The target was Co-chaperone DjlA N-terminal domain-containing protein, from Betaproteobacteria.

Target sequence: MMRPYPPNSAEAIARLLAMFLVTDGEMDHHEIEALEELNAYEVLGLGRKQFMDVLISYCDDISDEADEQDGTIHLIDKQRIDNLLTDVTDRSRRILACALAIDVTKSDGQISDPEMALLRYMMDSWEITLEDIENEFVRQ

Starting nanobody binder, numbered sequentially along the chain: QVQLVESGGGLVRTGGSLRLSCAASGSNLVFYILKWYRQAPGLQREWIATIYPLGPAKYASSVEGRFTGSRENEETVYLYLNNLEPEDTAVYYCEVEHVFTKATYWGQGTQVTVSS

Predicted starting complex, target first:
């Protein structure tokens, strides 16, 4: 159901960030504009249009997963998350993705309980700790 | 903390090619945005390429189509210079900026000389 991206690609990681953006159900222009102030575009090497294409594609793909009976779209789905996490296999890129996700969760005003749970789940699944992320800071 | 060494410069005839490298022993360049600059005698330093940790590289219009950046391993980034012209003669520098800390480091440069 989810469209494929190459493993460890900018699009694969951008889609993980898109998942965080939609986790609390609040998608608006203010969140998109705040994203431009983040380091994410420089790291990804993607422009606003390319990132928006990924975000829109993600929203379309999860809409296709709507519950057949009542049309409910699940913003958090363990199987979907596990599948998306397989798109990033390189440890350095996993750490990079985790750090970007932290930036994204701070940029939309507050860290919601679903966003915090998602971040913890992703880090645990990839066996990435806060120490791993901080070590990339300290080695400077 | 990060020591960058450029190499691969030299003397080449018009139309020739060179491969420059920017190496950071003991550092993982995946966490850095890497930029290539050049400086010809008497001119200001000119940005020529940005090699992101992910996604496609960006190039100045003066070199687009002739120069290609490549990340081939975690410690080394390359810049392939093709169809060189005398106007490409300059000292070429790499600069890295850590994506989290914003710490910035420069190499000492490598000379490229293109003869007519």
């Amino acid at each position: 159901m989810m469209r494929p991206y190459p493993p460890n690609s900018a699009e694969a990681i951008a889609r993980l960030l898109a998942m965080f953006l939609v986790t609390d159900g609040e998608m608006d222009h203010h969140e998109i504009e705040a994203l431009e102030e983040l380091n994410a575009y420089e790291v990804l090497g993607l422009g606003r249009k390319q990132f928006m294409d990924v975000l829109i594609s993600y929203c379309d793909d999860i809409s296709d997963e709507a519950d057949e009976q009542d049309g409910t779209i699940h913003l958090i789905d363990k199987q979907r998350i596990d599948n998306l996490l397989t798109d990033v296999t390189d440890r350095s890129r996993r750490i990079l993705a985790c750090a970007l996700a932290i930036d994204v969760t701070k940029s939309d005003g507050q860290i919601s309980d679903p966003e915090m749970a998602l971040l913890r789940y992703m880090m645990d699944s990839w066996e990435i700790t806060l120490e791993d992320i901080e070590n990339e800071f300290v080695r400077q | 903390q990060v020591q960058l060494v450029e190499s691969g410069g030299g003397l080449v005839r018009t139309g020739g090619s060179l491969r420059l490298s920017c190496a950071a022993s003991g550092s993982n360049l995946v966490f850095y945005i890497l930029k290539w600059y050049r400086q010809a005698p008497g001119l200001q330093r000119e940005w020529i390429a940005t090699i992101y940790p992910l996604g496609p590289a960006k190039y100045a219009s003066s070199v687009e189509g002739r120069f290609t950046g490549s990340r081939e391993n975690e410690e080394t980034v390359y810049l392939y210079l093709n169809n060189l012209e005398p106007e490409d003669t300059a000292v070429y520098y790499c600069e890295v900026e850590h994506v989290f800390t914003k710490a910035t480091y420069w190499g000492q440069g490598t000379q490229v000389t293109v003869s007519s």

All structures and outcomes here were computed, and none was measured in an experiment.

## Variant 1: Y105S

Binder Tyr105, in the framework, only grazed target Gln140. The predicted call on Y105S: worse. The variant could not be placed reliably on the target. So faint a contact hardly explains this, though the ring may have supported the neighbouring CDR3 loop.

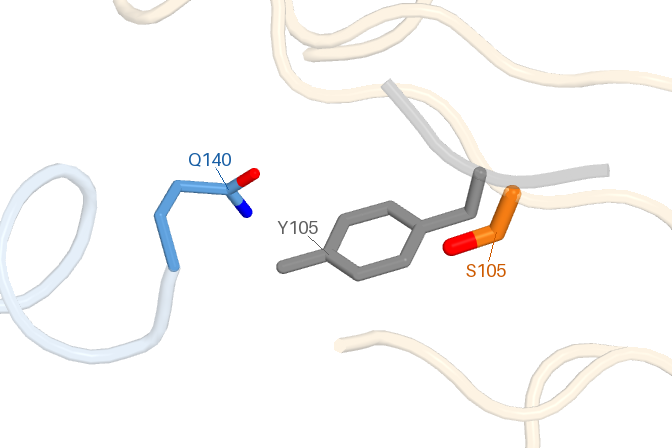
Y105S beside target Gln140, with the old side chain in gray, the new one in orange and the target in blue. Throughout, dashed lines are the polar contacts of just the one model drawn; the discussion ignores those that don't recur across predictions.

## Variant 2: H98T

Binder His98, in CDR3, hydrogen-bonded to the backbone of target Glu136 and lay against Phe137 and Gln140. Per the prediction, H98T appeared to compromise binding. No dependable bound arrangement emerged, perhaps because threonine was too short to provide both the bond and the packing.

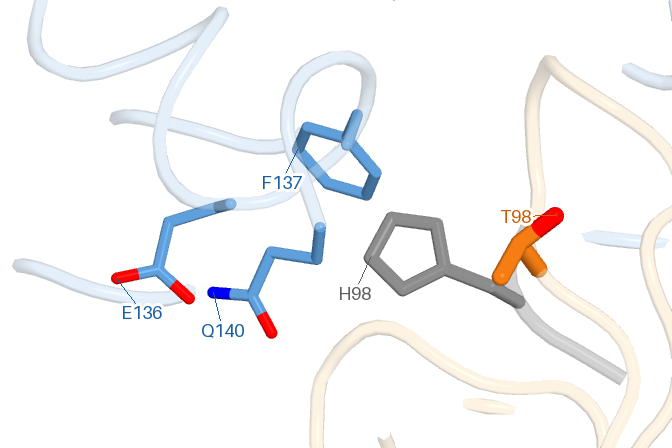
H98T with target Glu136, Phe137 and Gln140.

## Variant 3: N28D and L54F

Binder Asn28, in CDR1, hydrogen-bonded to target Ser92. Binder Leu54, in CDR2, sat among target Ala10, Ile13, Leu44, Arg93 and Leu96, with a backbone hydrogen bond to Val43. N28D and L54F on the target: a probable improvement in modelled binding. This variant replaced the starting sequence as the working design.

Asp28 kept the bond to target Ser92. Phe54 touched target Asn8, Ile13, Val43, Leu44, Arg93 and Leu96, giving up the Ala10 contact and the backbone bond. Binder Val30 gained contact with target Arg93, binder Pro53 reached target Leu96, and binder Lys58 hydrogen-bonded to the backbone of target Gly45. The larger ring plausibly filled this mostly nonpolar patch better, but this variant alone could not separate the two changes.

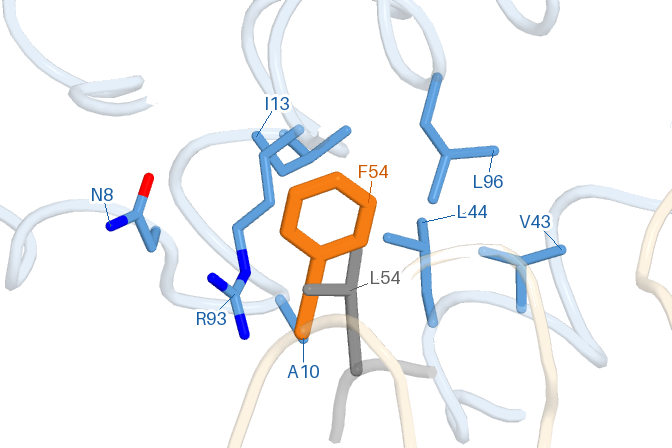
L54F among target Asn8, Ala10, Ile13, Val43, Leu44, Arg93 and Leu96.

## Variant 4: V30P

Binder Val30, in CDR1, rested against target Ser92 and Arg93. Owing to V30P, the complex was predicted to weaken greatly, and its geometry became uncertain. Proline restricts the backbone and lacks an amide hydrogen, so it may have distorted the loop.

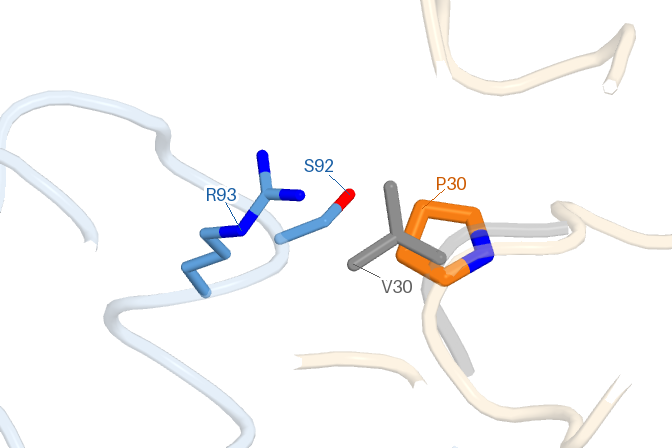
V30P beside target Ser92 and Arg93.

## Variant 5: D28E and F31Y

In CDR1, binder Asp28 hydrogen-bonded to target Ser92, while binder Phe31 lay across target Ser92, Ile95, Leu96 and Glu136. The computed call on D28E with F31Y: worse.

Glu28 retained the bond, but Tyr31 lost target Leu96, and binder Glu74 came near the like-charged target Asp90. Either the longer acid or the added hydroxyl could have disturbed the fit.

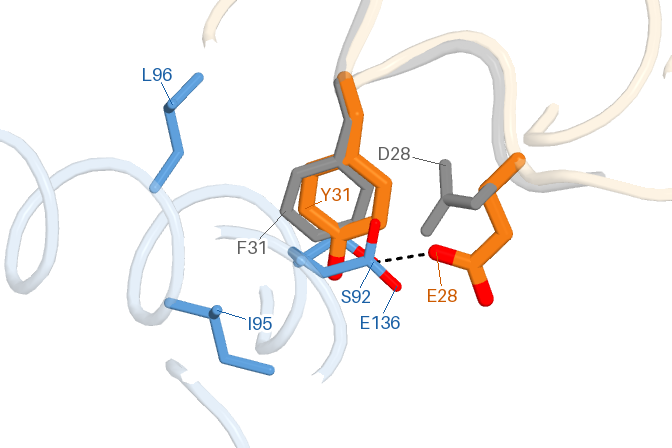
F31Y and D28E with target Ser92, Ile95, Leu96 and Glu136.

## Variant 6: E97R

Binder Glu97, in CDR3, held its negative charge close to that of target Glu42. According to the model, E97R appeared to boost binding, and it joined the working design. Arg97 formed a salt bridge with target Glu42, so the gain likely came from replacing repulsion with attraction.

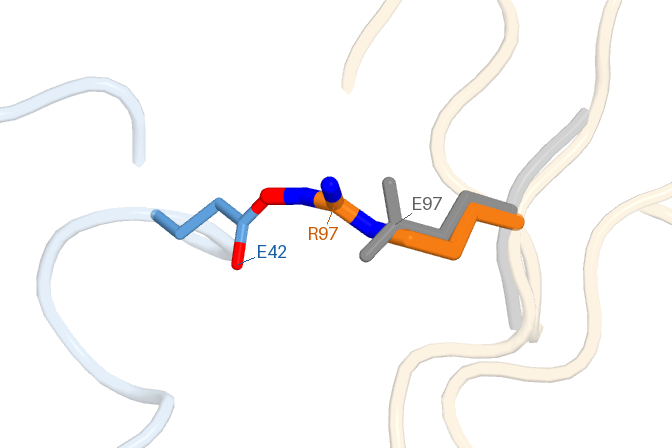
E97R beside target Glu42.

## Variant 7: F54L

Binder Phe54 contacted target Asn8, Ile13, Val43, Leu44, Arg93 and Leu96, and this change restored the original leucine. F54L on the target: a large predicted impairment.

Leu54 regained target Ala10 but no longer touched Asn8 or Val43. Binder Pro53 lost its contact with target Leu96 and its backbone bond to target Arg93, while the backbone bond of binder Gly55 switched from target Asn8 to Leu44. With binder Asp28 still present, this isolated the value of the phenylalanine, which seemed to help seat the surrounding loop.

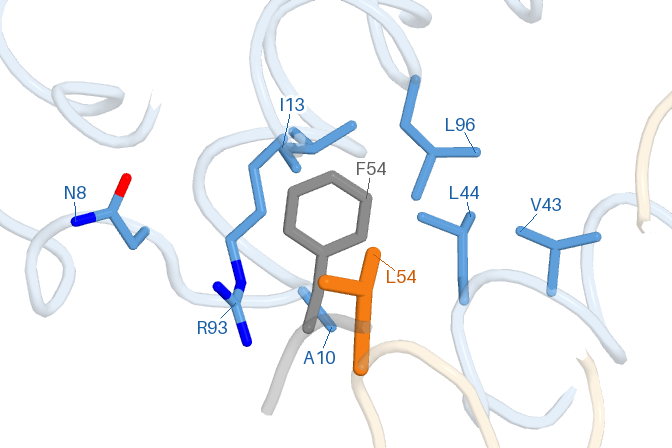
F54L among target Asn8, Ala10, Ile13, Val43, Leu44, Arg93 and Leu96.

## Variant 8: D28A

Binder Asp28 made its hydrogen bond to target Ser92 from CDR1. With D28A, the modelled complex weakened. Ala28 had no consistent contact with the target. Binder Glu74 picked up a bond to target Ser92 but also approached the negative target Asp90. Losing the aspartate's bond probably contributed to the decline.

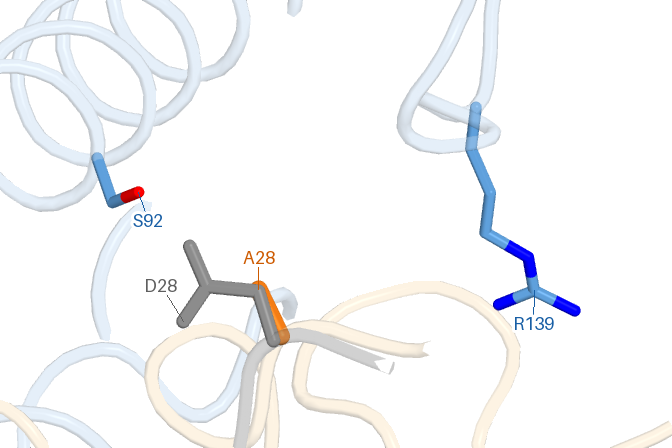
D28A near target Ser92 and Arg139.

## Variant 9: V99F

Binder Val99, in CDR3, nestled against target Val43 and Leu96, and its backbone hydrogen-bonded to target Asn39. The predicted call on V99F: far worse. The model found no convincing way to dock the variant. The space between these target helices probably accommodated valine but was too tight for a phenyl ring.

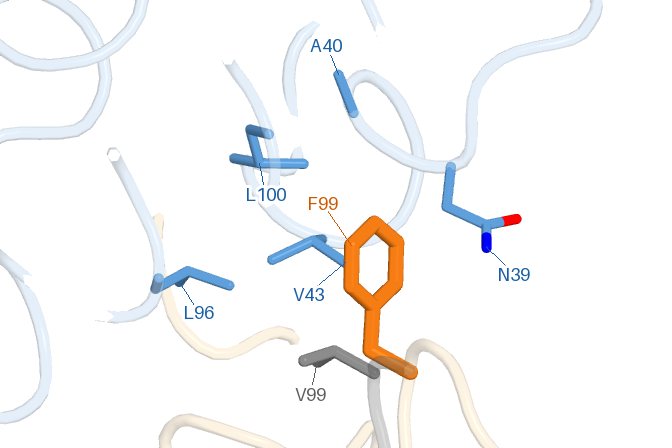
V99F with target Asn39, Ala40, Val43, Leu96 and Leu100.

## Variant 10: P53Y and R97N

Binder Pro53, in CDR2, touched target Val43 and Leu96 and made a backbone hydrogen bond to Arg93. Binder Arg97 paired with target Glu42. Per the calculation, P53Y with R97N appeared to compromise binding severely.

No trustworthy complex was obtained. Tyrosine may have crowded the interface or reshaped the loop, and asparagine could not form a salt bridge, but the share of each change remained unknown.

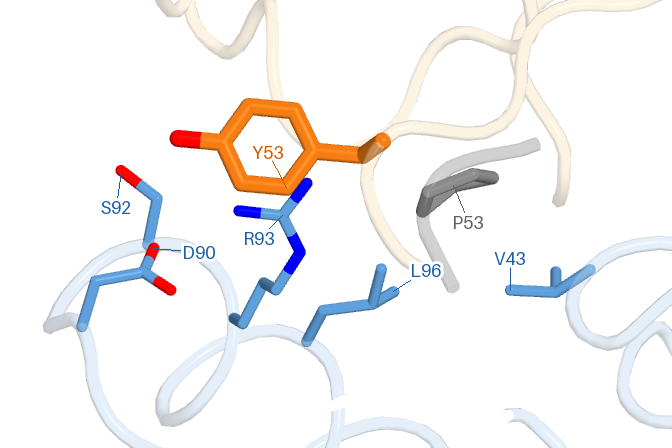
P53Y laid onto the earlier design's pose, with target Val43, Asp90, Ser92, Arg93 and Leu96.

## Variant 11: G55A

Binder Gly55, in CDR2, shared a backbone hydrogen bond with target Asn8. G55A on the target: a probable large impairment, as modelled.

Ala55 touched target Gly45 instead. Binder Phe54 traded target Val43 for Ala10, and binder Lys58 lost its bond to target Gly45. Glycine allows close approaches and unusual backbone angles, so even a methyl group may have displaced this turn.

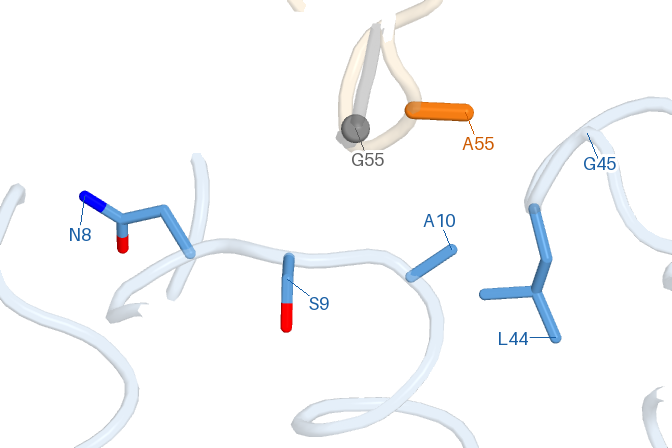
G55A with target Asn8, Ser9, Ala10, Leu44 and Gly45.

## Variant 12: D28Q

Binder Asp28, the partner of target Ser92, was exchanged for a longer, neutral side chain. Owing to D28Q, the complex was expected to weaken sharply.

Gln28 still hydrogen-bonded to target Ser92, as did binder Glu74, which again sat near target Asp90. The bond alone was evidently not enough, and length or charge may have mattered. The contacts did not explain why the penalty exceeded that of alanine.

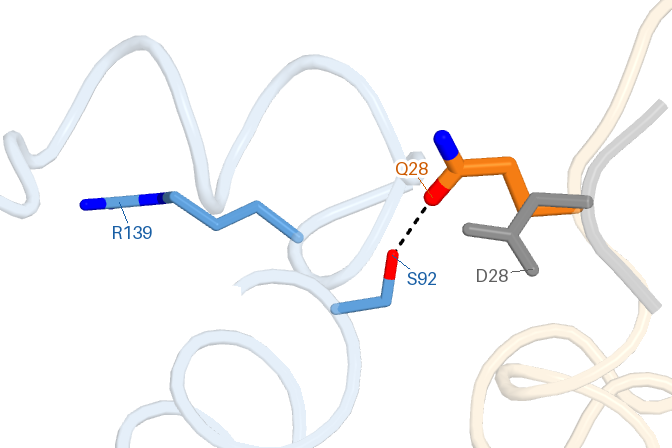
D28Q near target Ser92 and Arg139.

## Variant 13: F54I

Binder Phe54 spanned target Asn8, Ile13, Val43, Leu44, Arg93 and Leu96. The computed call on F54I: far worse.

Ile54 touched target Ser9 and Ala10 in place of Asn8 and Val43. Binder Pro53 lost target Leu96, and the hydrogen bonds from binder Gly55 to target Asn8 and from binder Tyr32 to target Gln140 disappeared. As with leucine, a nonpolar side chain seemed insufficient without the ring's size and flat shape.

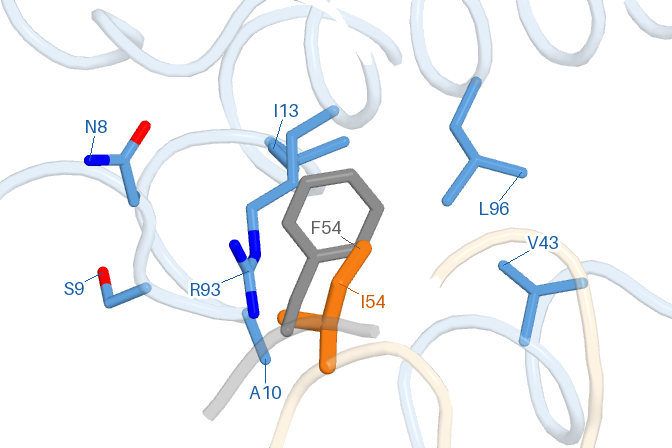
F54I among target Asn8, Ser9, Ala10, Ile13, Val43, Arg93 and Leu96.

## Variant 14: F31G

Binder Phe31, in CDR1, covered target Ser92, Ile95, Leu96 and Glu136. Per the prediction, F31G appeared to compromise binding heavily.

Gly31 only brushed target Leu96 and Glu136. Binder Asp28 lost its bond to target Ser92, and binder Tyr32 and His98 let go of target Gln140. New hydrogen bonds elsewhere did not compensate. Removing the ring likely uncovered nonpolar helix surface and loosened CDR1.

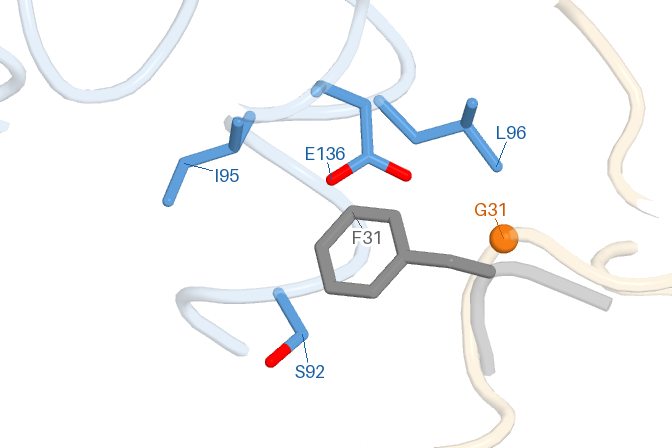
F31G with target Ser92, Ile95, Leu96 and Glu136.

## Variant 15: P56V

Binder Pro56, in CDR2, had no lasting contact with the target. P56V on the target: a large predicted improvement. The change was carried into the working design.

Val56 rested against target Gly45. Binder Phe54 added both packing and a backbone hydrogen bond with target Ala10, while binder Gly55 gave up its bond to target Asn8. Removing proline's constraint may have let the loop settle more closely. The gain came despite binder Glu74 approaching target Asp90.

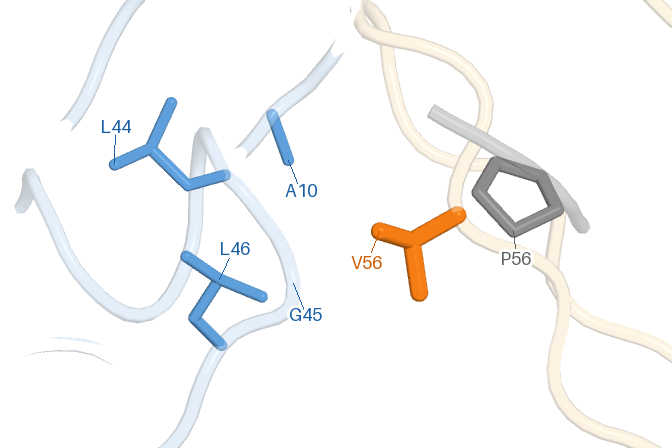
P56V with target Ala10, Leu44, Gly45 and Leu46.

## Variant 16: F54L

With Val56 in the binder, its Phe54 touched target Asn8, Ala10, Ile13, Val43, Leu44, Arg93 and Leu96 and shared a backbone bond with Ala10. Owing to F54L, the modelled complex weakened greatly.

Leu54 gained target Ser9 but lost Asn8, Val43 and the backbone bond. Binder Tyr52 lost target Leu44, and binder Pro53 lost target Arg93 and Leu96. The ring again seemed to support its neighbours' contacts.

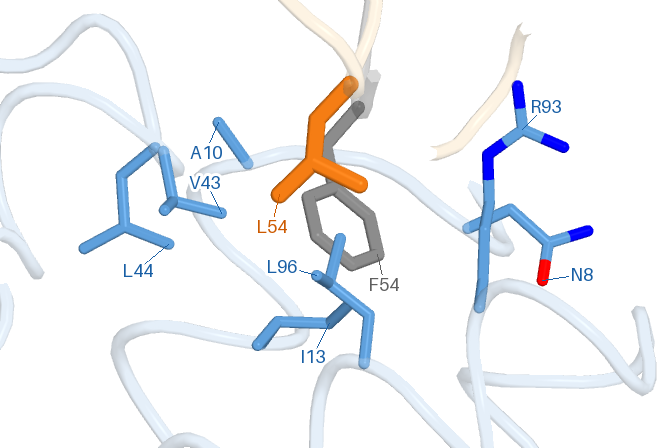
F54L with target Asn8, Ala10, Ile13, Val43, Leu44, Arg93 and Leu96.

## Variant 17: P53E

Binder Pro53 lay against target Val43 and Leu96, its backbone bonded to target Arg93. The predicted call on P53E: far worse. The binder's position on the target was left unresolved. Glutamate probably put a charge against nonpolar side chains while removing the proline's hold on the loop's shape.

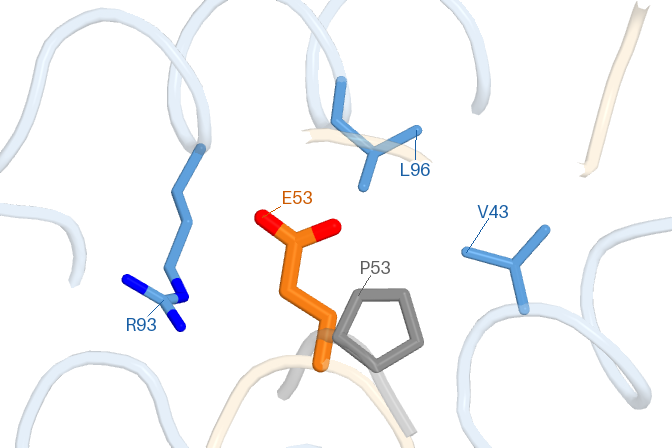
P53E laid onto the earlier design's pose, with target Val43, Arg93 and Leu96.

## Final design and target preferences

The best design was variant 15, which carried N28D, L54F, P56V and E97R. It had a confidently modelled interface and was predicted to bind far better than the start.

Final sequence: QVQLVESGGGLVRTGGSLRLSCAASGSDLVFYILKWYRQAPGLQREWIATIYPFGVAKYASSVEGRFTGSRENEETVYLYLNNLEPEDTAVYYCEVRHVFTKATYWGQGTQVTVSS

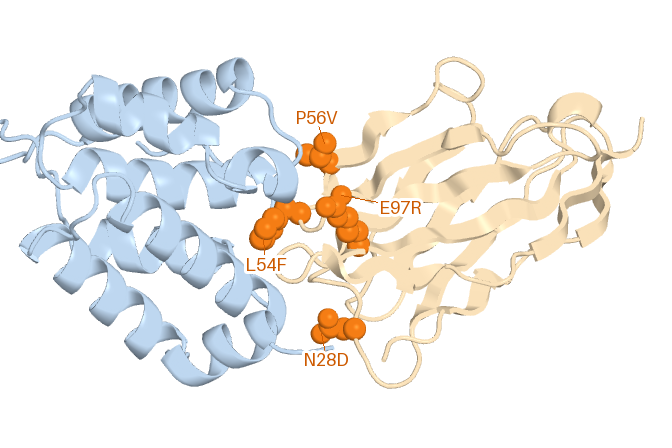
The whole final complex, with the target in pale blue, the binder in pale orange and the side chains that differ from the start as orange spheres.

The predictions favored a close fit between CDR2 and the nonpolar patch around target Ile13, Val43, Leu44 and Leu96. On the binder, that meant proline at 53, phenylalanine at 54, glycine at 55 and valine at 56. In CDR1 they favored Val30, the ring of Phe31 and a short hydrogen-bonding residue at 28, although aspartate was never compared with asparagine in isolation. In CDR3 they favored His98 and a compact Val99, while the untested binder Phe100 and Thr101 covered target Phe137.

Near target Glu42, a positive charge was preferred to a negative one. In the final model binder Lys102 supplied that salt bridge in place of Arg97, so removing the acid at 97 may have mattered as much as any particular pairing.

The predictions argued against leucine or isoleucine at binder position 54, added bulk at 55 or 99, an acid at 53 or 97, proline at 30, alanine or glutamine at 28, and loss of the rings at 31, 98 or 105.